The target was a DUF2605 domain-containing protein from Cyanophyceae, the cyanobacteria, and the sequence used may represent a single domain of it. Its binding site was largely helical, with aromatic and aliphatic side chains lying among acidic and basic ones.

Target sequence: MAPAPSLPDPAGALLEEILVPLLQDYAESFDRGLLLLDHCPEAVMAATEQAELRLRLDEARRSLAAARALRAAAPSPMGLAMETITPWHRLVVEVWSLSARLRAVGIRP

The binder was a nanobody of 115 residues. Both chains are numbered sequentially, without an antibody numbering scheme.

Starting nanobody: QVQLVESGGALVQPGGSLRLSCAASGFSISNASVRWYRQAPGKEREWVAGMLRNFAPPSYEDSVKGRFTISRDDARNTVYLQMNSLKPEDTAVYYCNVEGSDDYWGQGTQVTVSS

Predicted starting complex, target first:
């Protein structure tokens, strides 16, 4: 039996008009990160670091896809807690940092 | 013509404040991710602050949290970085980056914090 129906939850609730574009931005950022790693020399990021980041991006892509699917199947609007969003946002910051490092050596995939 | 132009860099004393501007022309920033980076002499370019394309809170590198504030003014097509309580380690060239359908960078503006 699922918990009580979702009511407005000020901790993580976002309106559909705000949350849907935000989730799309995260999805695009994770895909961008994977593309950057495909072109990342070891001089910029060691192979072990690249492998770890790739795993975290892949996991984030899957958890984001699961959250989007769950929300799409829900019979009423469904919020999303900040605890779920915070790790995704930290990954976006890592992708931004990698992009700048690659740009500095002339790599812009 | 697509262009990003940073301005507002200056020489200031420790504890001072500066407001950097990044004016975009030839495209709209309203659907773009906006970011500030800095590069100190002899160091790699590092991310400082950013805002995603949609409504998300601004993010900051740990050493600037509480001192720097990124903002945007869509009507003026401009990104800002308010820098307060400046320290010598904030000395760097500051770069604006706007990413939408393409990736745009400015030429940078020099900030020097020295007594």
């Amino acid at each position: 039996m699922a918990p009580a129906p979702s009511l407005p939850d000020p901790a993580g609730a976002l309106l559909e008009e705000i949350l849907v574009p935000l989730l799309q931005d995260y999805a695009e950022s994770f895909d961008r990160g994977l593309l950057l790693l495909d072109h990342c020399p070891e001089a910029v990021m060691a192979a072990t670091e690249q492998a770890e980041l790739r795993l975290r991006l892949d996991e984030a892509r899957r958890s984001l896809a699961a959250a989007r699917a769950l929300r799409a199947a829900a019979p009423s609007p469904m919020g999303l807690a900040m605890e779920t969003i915070t790790p995704w946002h930290r990954l976006v910051v890592e992708v931004w940092s990698l992009s700048a490092r690659l740009r500095a050596v002339g790599i812009r995939p | 013509q697509v262009q990003l132009v940073e301005s507002g860099g200056a020489l200031v004393q420790p504890g001072g404040s500066l407001r950097l501007s990044c004016a975009a022309s030839g495209f709209s920033i309203s659907n773009a991710s906006v970011r500030w980076y800095r590069q100190a002499p002899g160091k790699e370019r590092e991310w400082v602050a950013g805002m995603l394309r949609n409504f998300a809170p601004p993010s900051y590198e740990d050493s600037v949290k509480g001192r720097f504030t990124i903002s945007r003014d869509d009507a003026r097509n401009t990104v800002y970085l308010q820098m307060n309580s400046l320290k010598p380690e904030d000395t760097a060239v500051y770069y604006c980056n706007v990413e939408g359908s393409d990736d745009y960078w400015g030429q940078g503006t020099q900030v020097t914090v020295s007594s």

All structures and verdicts on binding were computed, and none was checked by experiment. In the starting model, the nanobody's Arg35, Tyr37, Trp47 and Leu52 gathered around the target's Trp96, and Ser59 hydrogen-bonded to target His89. Salt bridges joined binder Arg53 to Asp25 and Glu28, Glu44 to Arg101, Glu99 to Arg32, and Asp103 to Arg103. This nanobody was the first working design, the name given here to the best one so far, from which each new design was made and against which it was judged.

N54W made for a worse predicted binder. Asn54, in CDR2, had held no steady contact with the target, and the tryptophan variant could not be placed with confidence. The large indole may have been hard to accommodate in this loop.

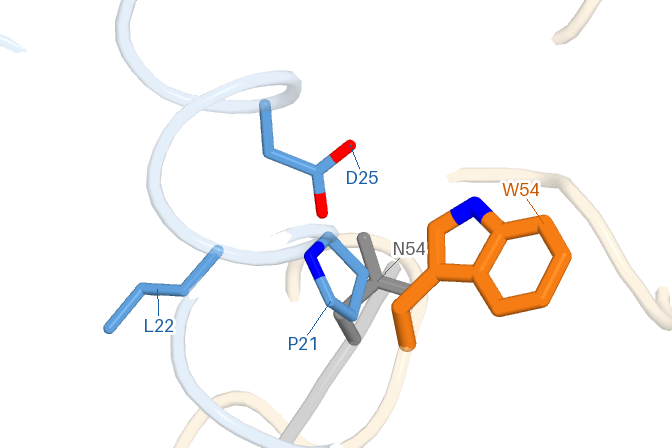
N54W beside target Pro21, Leu22 and Asp25, with the old side chain in gray, the new one in orange and target residues in blue. Each close-up shows one of several predicted models, with close polar atoms joined by dashes; the discussion ignores those that don't recur across predictions.

The R53N+F55Y+D103W change decreased predicted affinity. It removed the charges that had tied CDR2 to target Asp25 and Glu28 and CDR3 to target Arg103, whereas Phe55 had lacked a steady partner. No reliable complex emerged, so lost charge pairing was only a plausible cause.

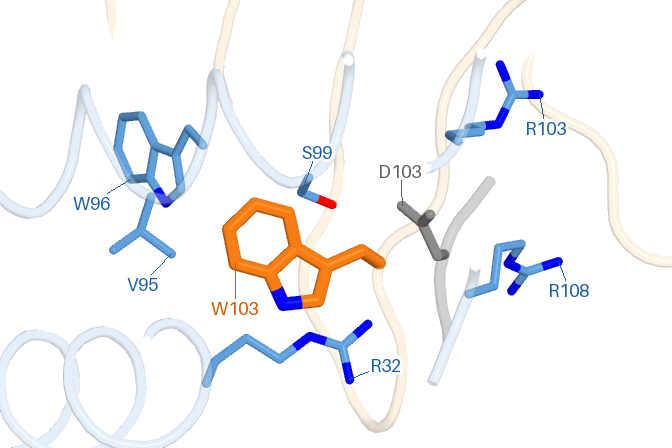
D103W among target Arg32, Trp96, Arg103 and Arg108.

Computed binding strength for A56S+S59R seemed lower than for the working design. In CDR2, Ala56 had only grazed target Leu22, while Ser59 had hydrogen-bonded to His89. A long, charged arginine may have fitted poorly there, but the variant's placement was too uncertain to tell.

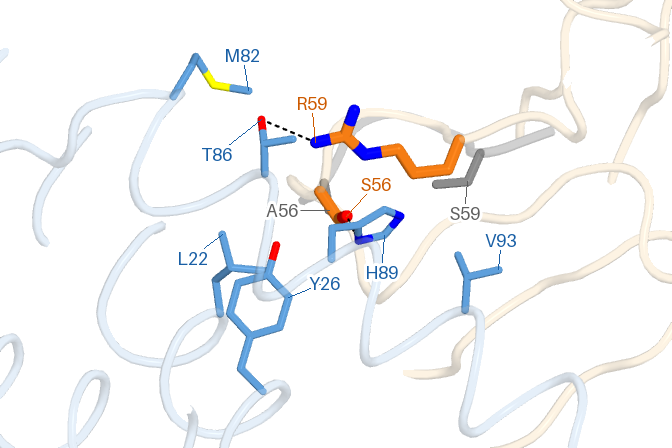
S59R and A56S near target Leu22, Tyr26, His89 and Val93.

According to the prediction, R53K+P57M bound better and became the working design. Lys53 kept the salt bridge to target Glu28 but not the one to Asp25, and Met57 found no steady contact where proline had brushed His89. Binder Trp105 gained contact with Ala100, while Asp103 lost its bridge to target Arg103. These contacts did not readily explain the gain, though removing a proline might have let CDR2 settle differently.

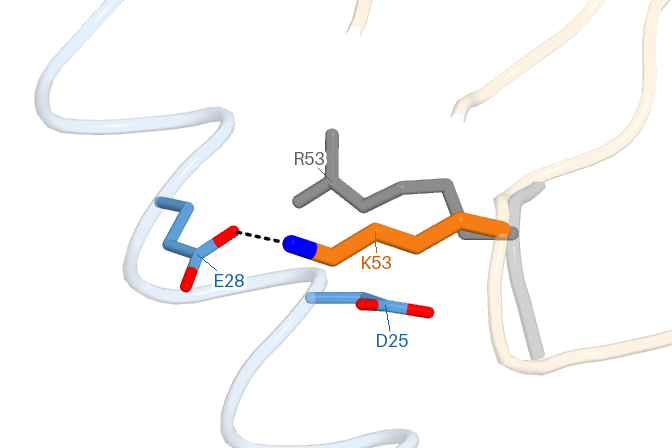
R53K with target Asp25 and Glu28.

For N54S+F55G+P58T, modelled binding was stronger, and all three replacements were carried forward. Asn54 had by then come to hydrogen-bond with target Asp25 through both backbone and side chain, and the smaller serine preserved this arrangement. Gly55 gave up the phenylalanine's contact with target Leu22, which Met57 now reached. Position 58 had no steady partner before or after. A more pliable CDR2 was one possible explanation.

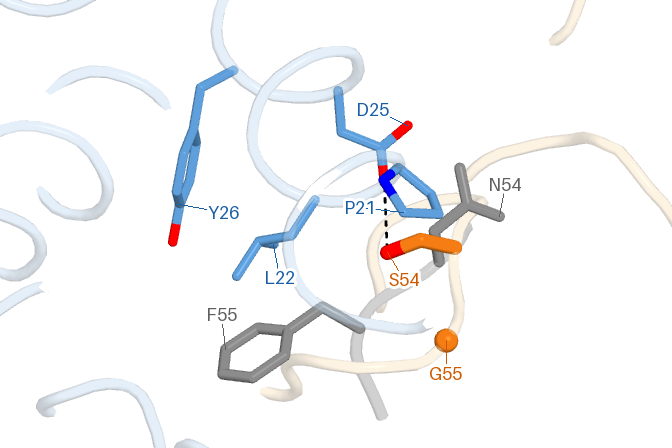
N54S and F55G alongside target Pro21, Leu22, Asp25 and Tyr26.

The I29V form performed better in the prediction and was kept. Neither side chain at this CDR1 position made steady contact with the target, and the only change at the interface was that Lys53 ceased to rest against target Asp25. Any benefit of the smaller residue was presumably indirect.

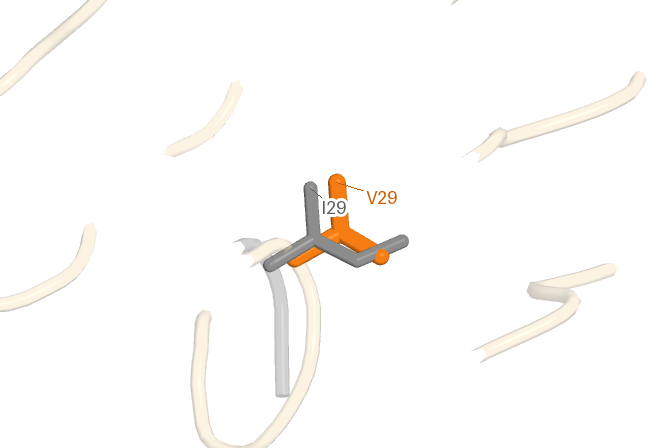
I29V, with no target residue near enough to be drawn.

L52S+S54K+A56V made for a far worse predicted binder. Leu52 had lain against target Asp25, Tyr26, His89 and Trp96, whereas serine reached only Asp25, to which it hydrogen-bonded. Lys54 kept the backbone bond to Asp25 but lost the side-chain one, and binder Asp103 lost a salt bridge it had formed with Arg32. New contacts from Val56 and Met57 apparently could not compensate for these losses, among them leucine's cover of the aromatic patch.

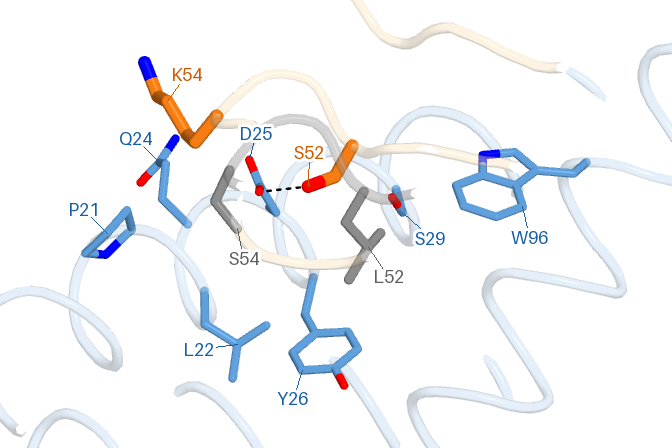
L52S and S54K near target Pro21, Asp25, Tyr26 and Trp96.

The L52Y+S59Y change sharply decreased predicted affinity. Both tyrosines found partners: Tyr52 spread over the target's hydrophobic patch and hydrogen-bonded to His89, while Tyr59 traded serine's bond to His89 for one to Tyr26. However, binder Tyr37 lost its packing against Trp96, and CDR3 lost contacts with Arg32. The larger rings may have made local contacts at the expense of the overall fit.

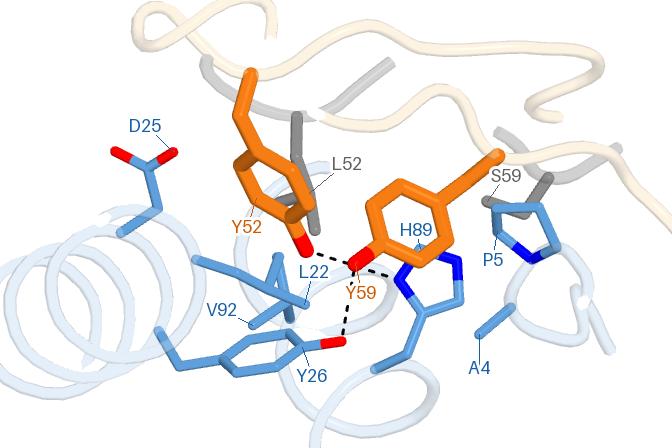
L52Y and S59Y with target Leu22, Asp25, Tyr26, His89 and Val92.

Computed binding strength for M51L+L52D+S54K seemed far below that of the working design, and no dependable binding mode was found. Met51 had scarcely reached target Trp96. Aspartate at 52 would have brought a negative charge to a largely hydrophobic patch bordered by target Asp25, and lysine again displaced the hydrogen-bonding Ser54. Either could have contributed.

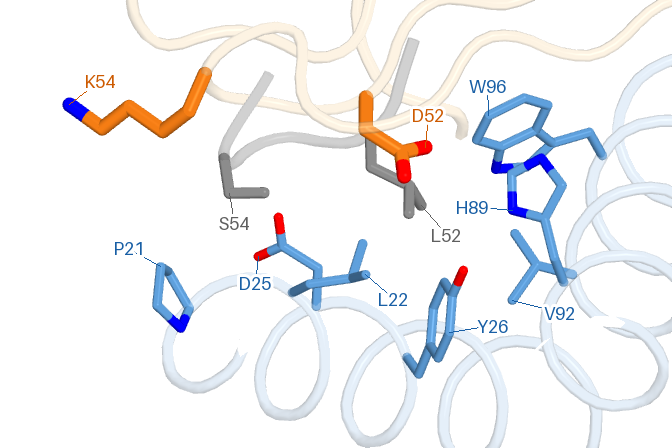
L52D and S54K near target Asp25, Tyr26, Val92 and Trp96.

According to the prediction, G50D bound far worse. Gly50, at the start of CDR2, had made only glancing contact with target Trp96. Aspartate pressed against that ring and hydrogen-bonded to His89, and binder Asp103 gained a bridge to Arg108, but Tyr37 lost Ala100 and Glu99 lost Arg32. The added side chain seemed to disturb the seating of the nanobody.

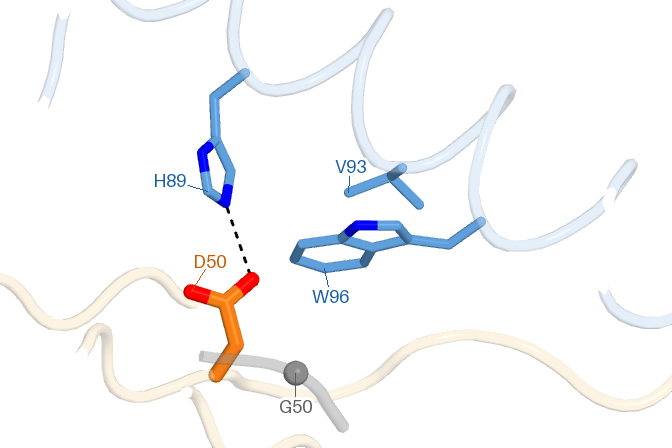
G50D beside target His89, Val93 and Trp96.

For G50P, modelled binding was far weaker, and the complex could not be confidently assembled. Proline carries no charge, but it adds bulk and restricts the backbone. Taken with the aspartate result, this suggested that position 50 needed the small size or conformational freedom of glycine beside target Trp96.

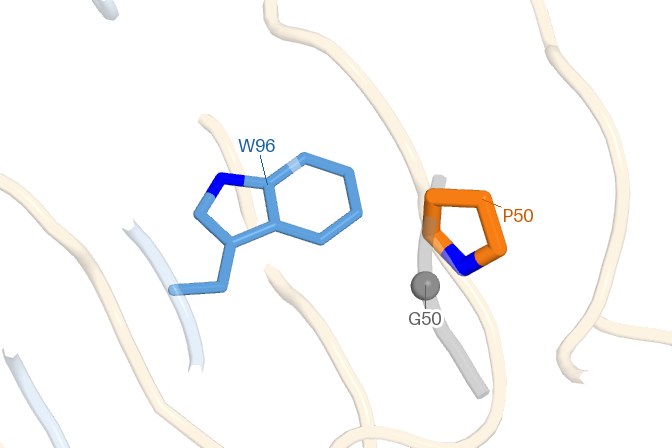
G50P next to target Trp96.

The R35F+K53N+D103Q form performed far worse in the prediction. It replaced CDR1's Arg35, which had lain against target Trp96, and removed the charges that paired Lys53 with Glu28 and Asp103 with Arg32. Neutral amides cannot form salt bridges, but without a trustworthy model the loss could not be apportioned.

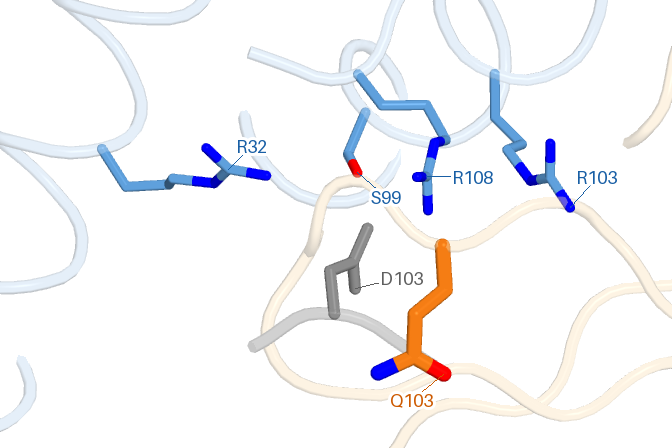
D103Q, with the variant laid onto the earlier design's pose, near target Arg32, Ser99, Arg103 and Arg108.

K53R+S54N+M57P made for a far worse predicted binder, with no well-defined position on the target. These replacements restored three starting residues in CDR2. Lys53 had paired with target Glu28, Ser54 had bonded to Asp25, and Met57 had touched Leu22 and His89. Since arginine and asparagine had made similar polar contacts before, the returning proline was a reasonable but unproven suspect.

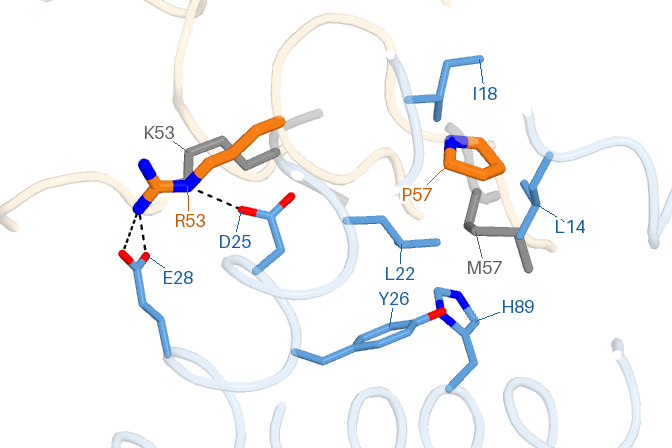
M57P and K53R near target Leu22, Asp25, Glu28 and His89.

The M51Q+S59D+D103T change greatly decreased predicted affinity. Gln51 stayed as marginal to target Trp96 as methionine had been. Asp59 still touched His89 but lacked serine's hydrogen bond, and binder Leu52 lost contact with that histidine. Thr103 exchanged the salt bridge to target Arg32 for a hydrogen bond and added a backbone bond to Arg108, probably a poor substitute for a negative charge among arginines.

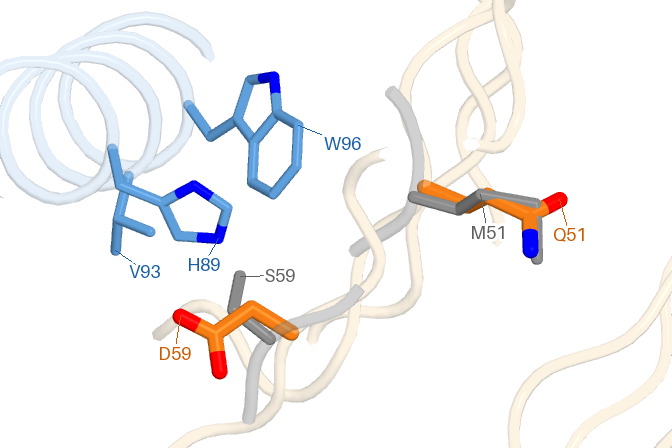
S59D and M51Q with target His89, Val93 and Trp96.

Computed binding strength for S33E+A56L+E99L seemed higher, and this became the working design. In CDR1, Glu33 hydrogen-bonded to target Trp96, which serine had hardly reached. Leu56 extended to Ile18 and Pro21, a nonpolar surface suited to it, in place of alanine's contact with Leu22. In CDR3, Leu99 gave up the salt bridge to Arg32 but still lay against that side chain. Binder Arg35 also gained a hydrogen bond to Ser99, and Asp102 a salt bridge to Arg108.

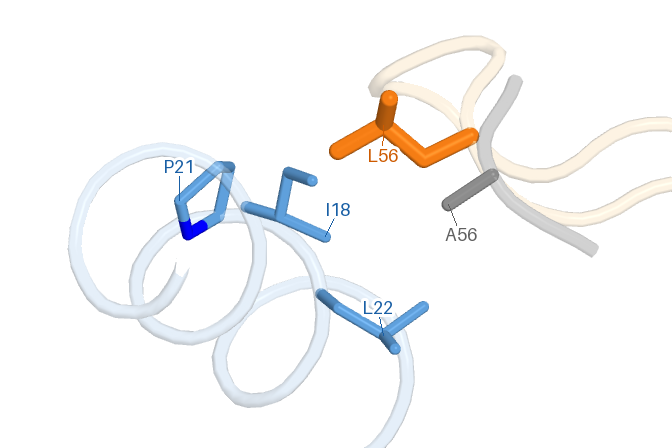
A56L beside target Ile18, Pro21 and Leu22.

According to the prediction, R35Y+L52M bound far worse. Met52 retained all of leucine's partners, and Tyr35 still met target Trp96 but lacked arginine's hydrogen bond to Ser99. Binder Glu33 and Tyr37 both lost their hydrogen bonds to Trp96, which new polar contacts at target Arg103 and Arg108 apparently did not offset. This hinted that Arg35 helped organize its neighbours around the tryptophan.

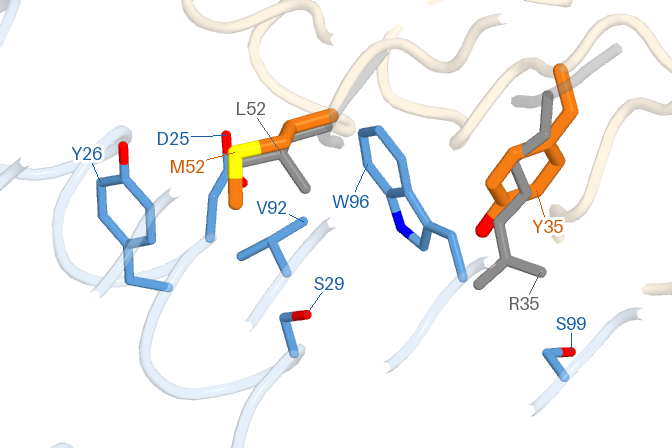
L52M and R35Y near target Asp25, Tyr26, Trp96 and Ser99.

For R35I+L52R+S59V, modelled binding was far weaker, and the nanobody shifted on the target. Arg52 left the hydrophobic patch for polar contacts with target Asp25, Glu28 and Ser29. Ile35 and Val59 both touched Trp96, but their nonpolar side chains could not supply the former hydrogen bonds to Ser99 and His89. Binder Glu33 and Tyr37 again lost their hold on Trp96, suggesting that the new contacts were a poor trade.

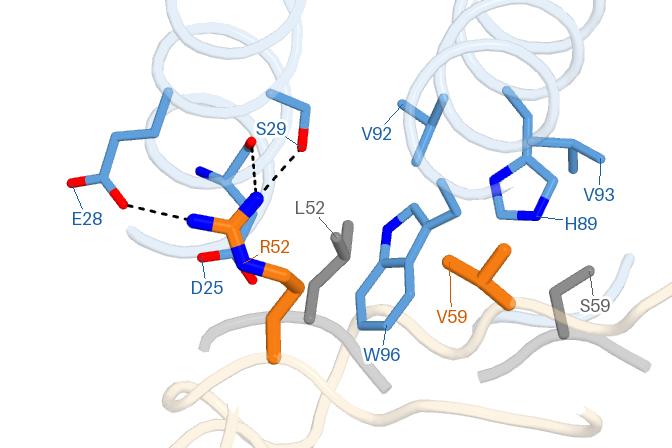
L52R and S59V among target Asp25, Glu28, Ser29, His89 and Trp96.

The E33S form performed about on a par with the working design in the prediction and was not adopted. Restoring serine in CDR1 removed the hydrogen bond to target Trp96, and binder Arg35 lost its bond to Ser99, while Leu52 regained His89. Neither bond therefore seemed essential, and the earlier gain probably owed more to A56L, E99L or both.

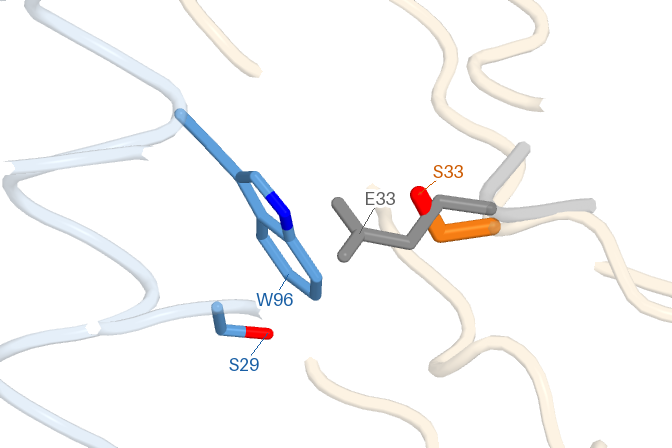
E33S near target Ser29 and Trp96.

The best design overall was thus I29V+S33E+R53K+N54S+F55G+A56L+P57M+P58T+E99L. It was predicted to bind far better than the starting nanobody, through a confidently modelled interface.

Final nanobody: QVQLVESGGALVQPGGSLRLSCAASGFSVSNAEVRWYRQAPGKEREWVAGMLKSGLMTSYEDSVKGRFTISRDDARNTVYLQMNSLKPEDTAVYYCNVLGSDDYWGQGTQVTVSS

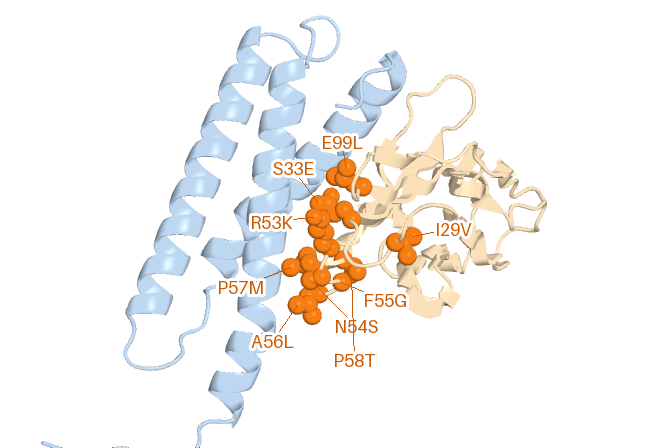
The whole final complex, with the target in pale blue, the binder in pale orange and side chains that differ from the start as orange spheres.

The predictions favored a binder that enclosed the target's Trp96 with Arg35, Tyr37, Trp47 and Leu52, kept glycine at 50, and placed a small hydrogen-bonding serine at 59 against His89. Along the helix bearing target Asp25, they favored a positive charge at 53 for Glu28, a small polar residue at 54 for Asp25, and leucine at 56 for Ile18 and Pro21, in a CDR2 free of its two prolines. Toward the target's Arg32 and Arg108 they favored aspartates at 102 and 103, with leucine accepted at 99 and Trp105 lying against Ala100 and Arg103. Position 33 took either serine or glutamate.

The clearest things to avoid were aspartate or proline at 50 and tryptophan at 54, each tested alone. Every design that replaced binder Arg35, Leu52, Ser59 or Asp103 was also predicted to bind worse, though always in company with other replacements. On this target, the predictions generally favored preserving the fit around Trp96 over adding contacts that disturbed it.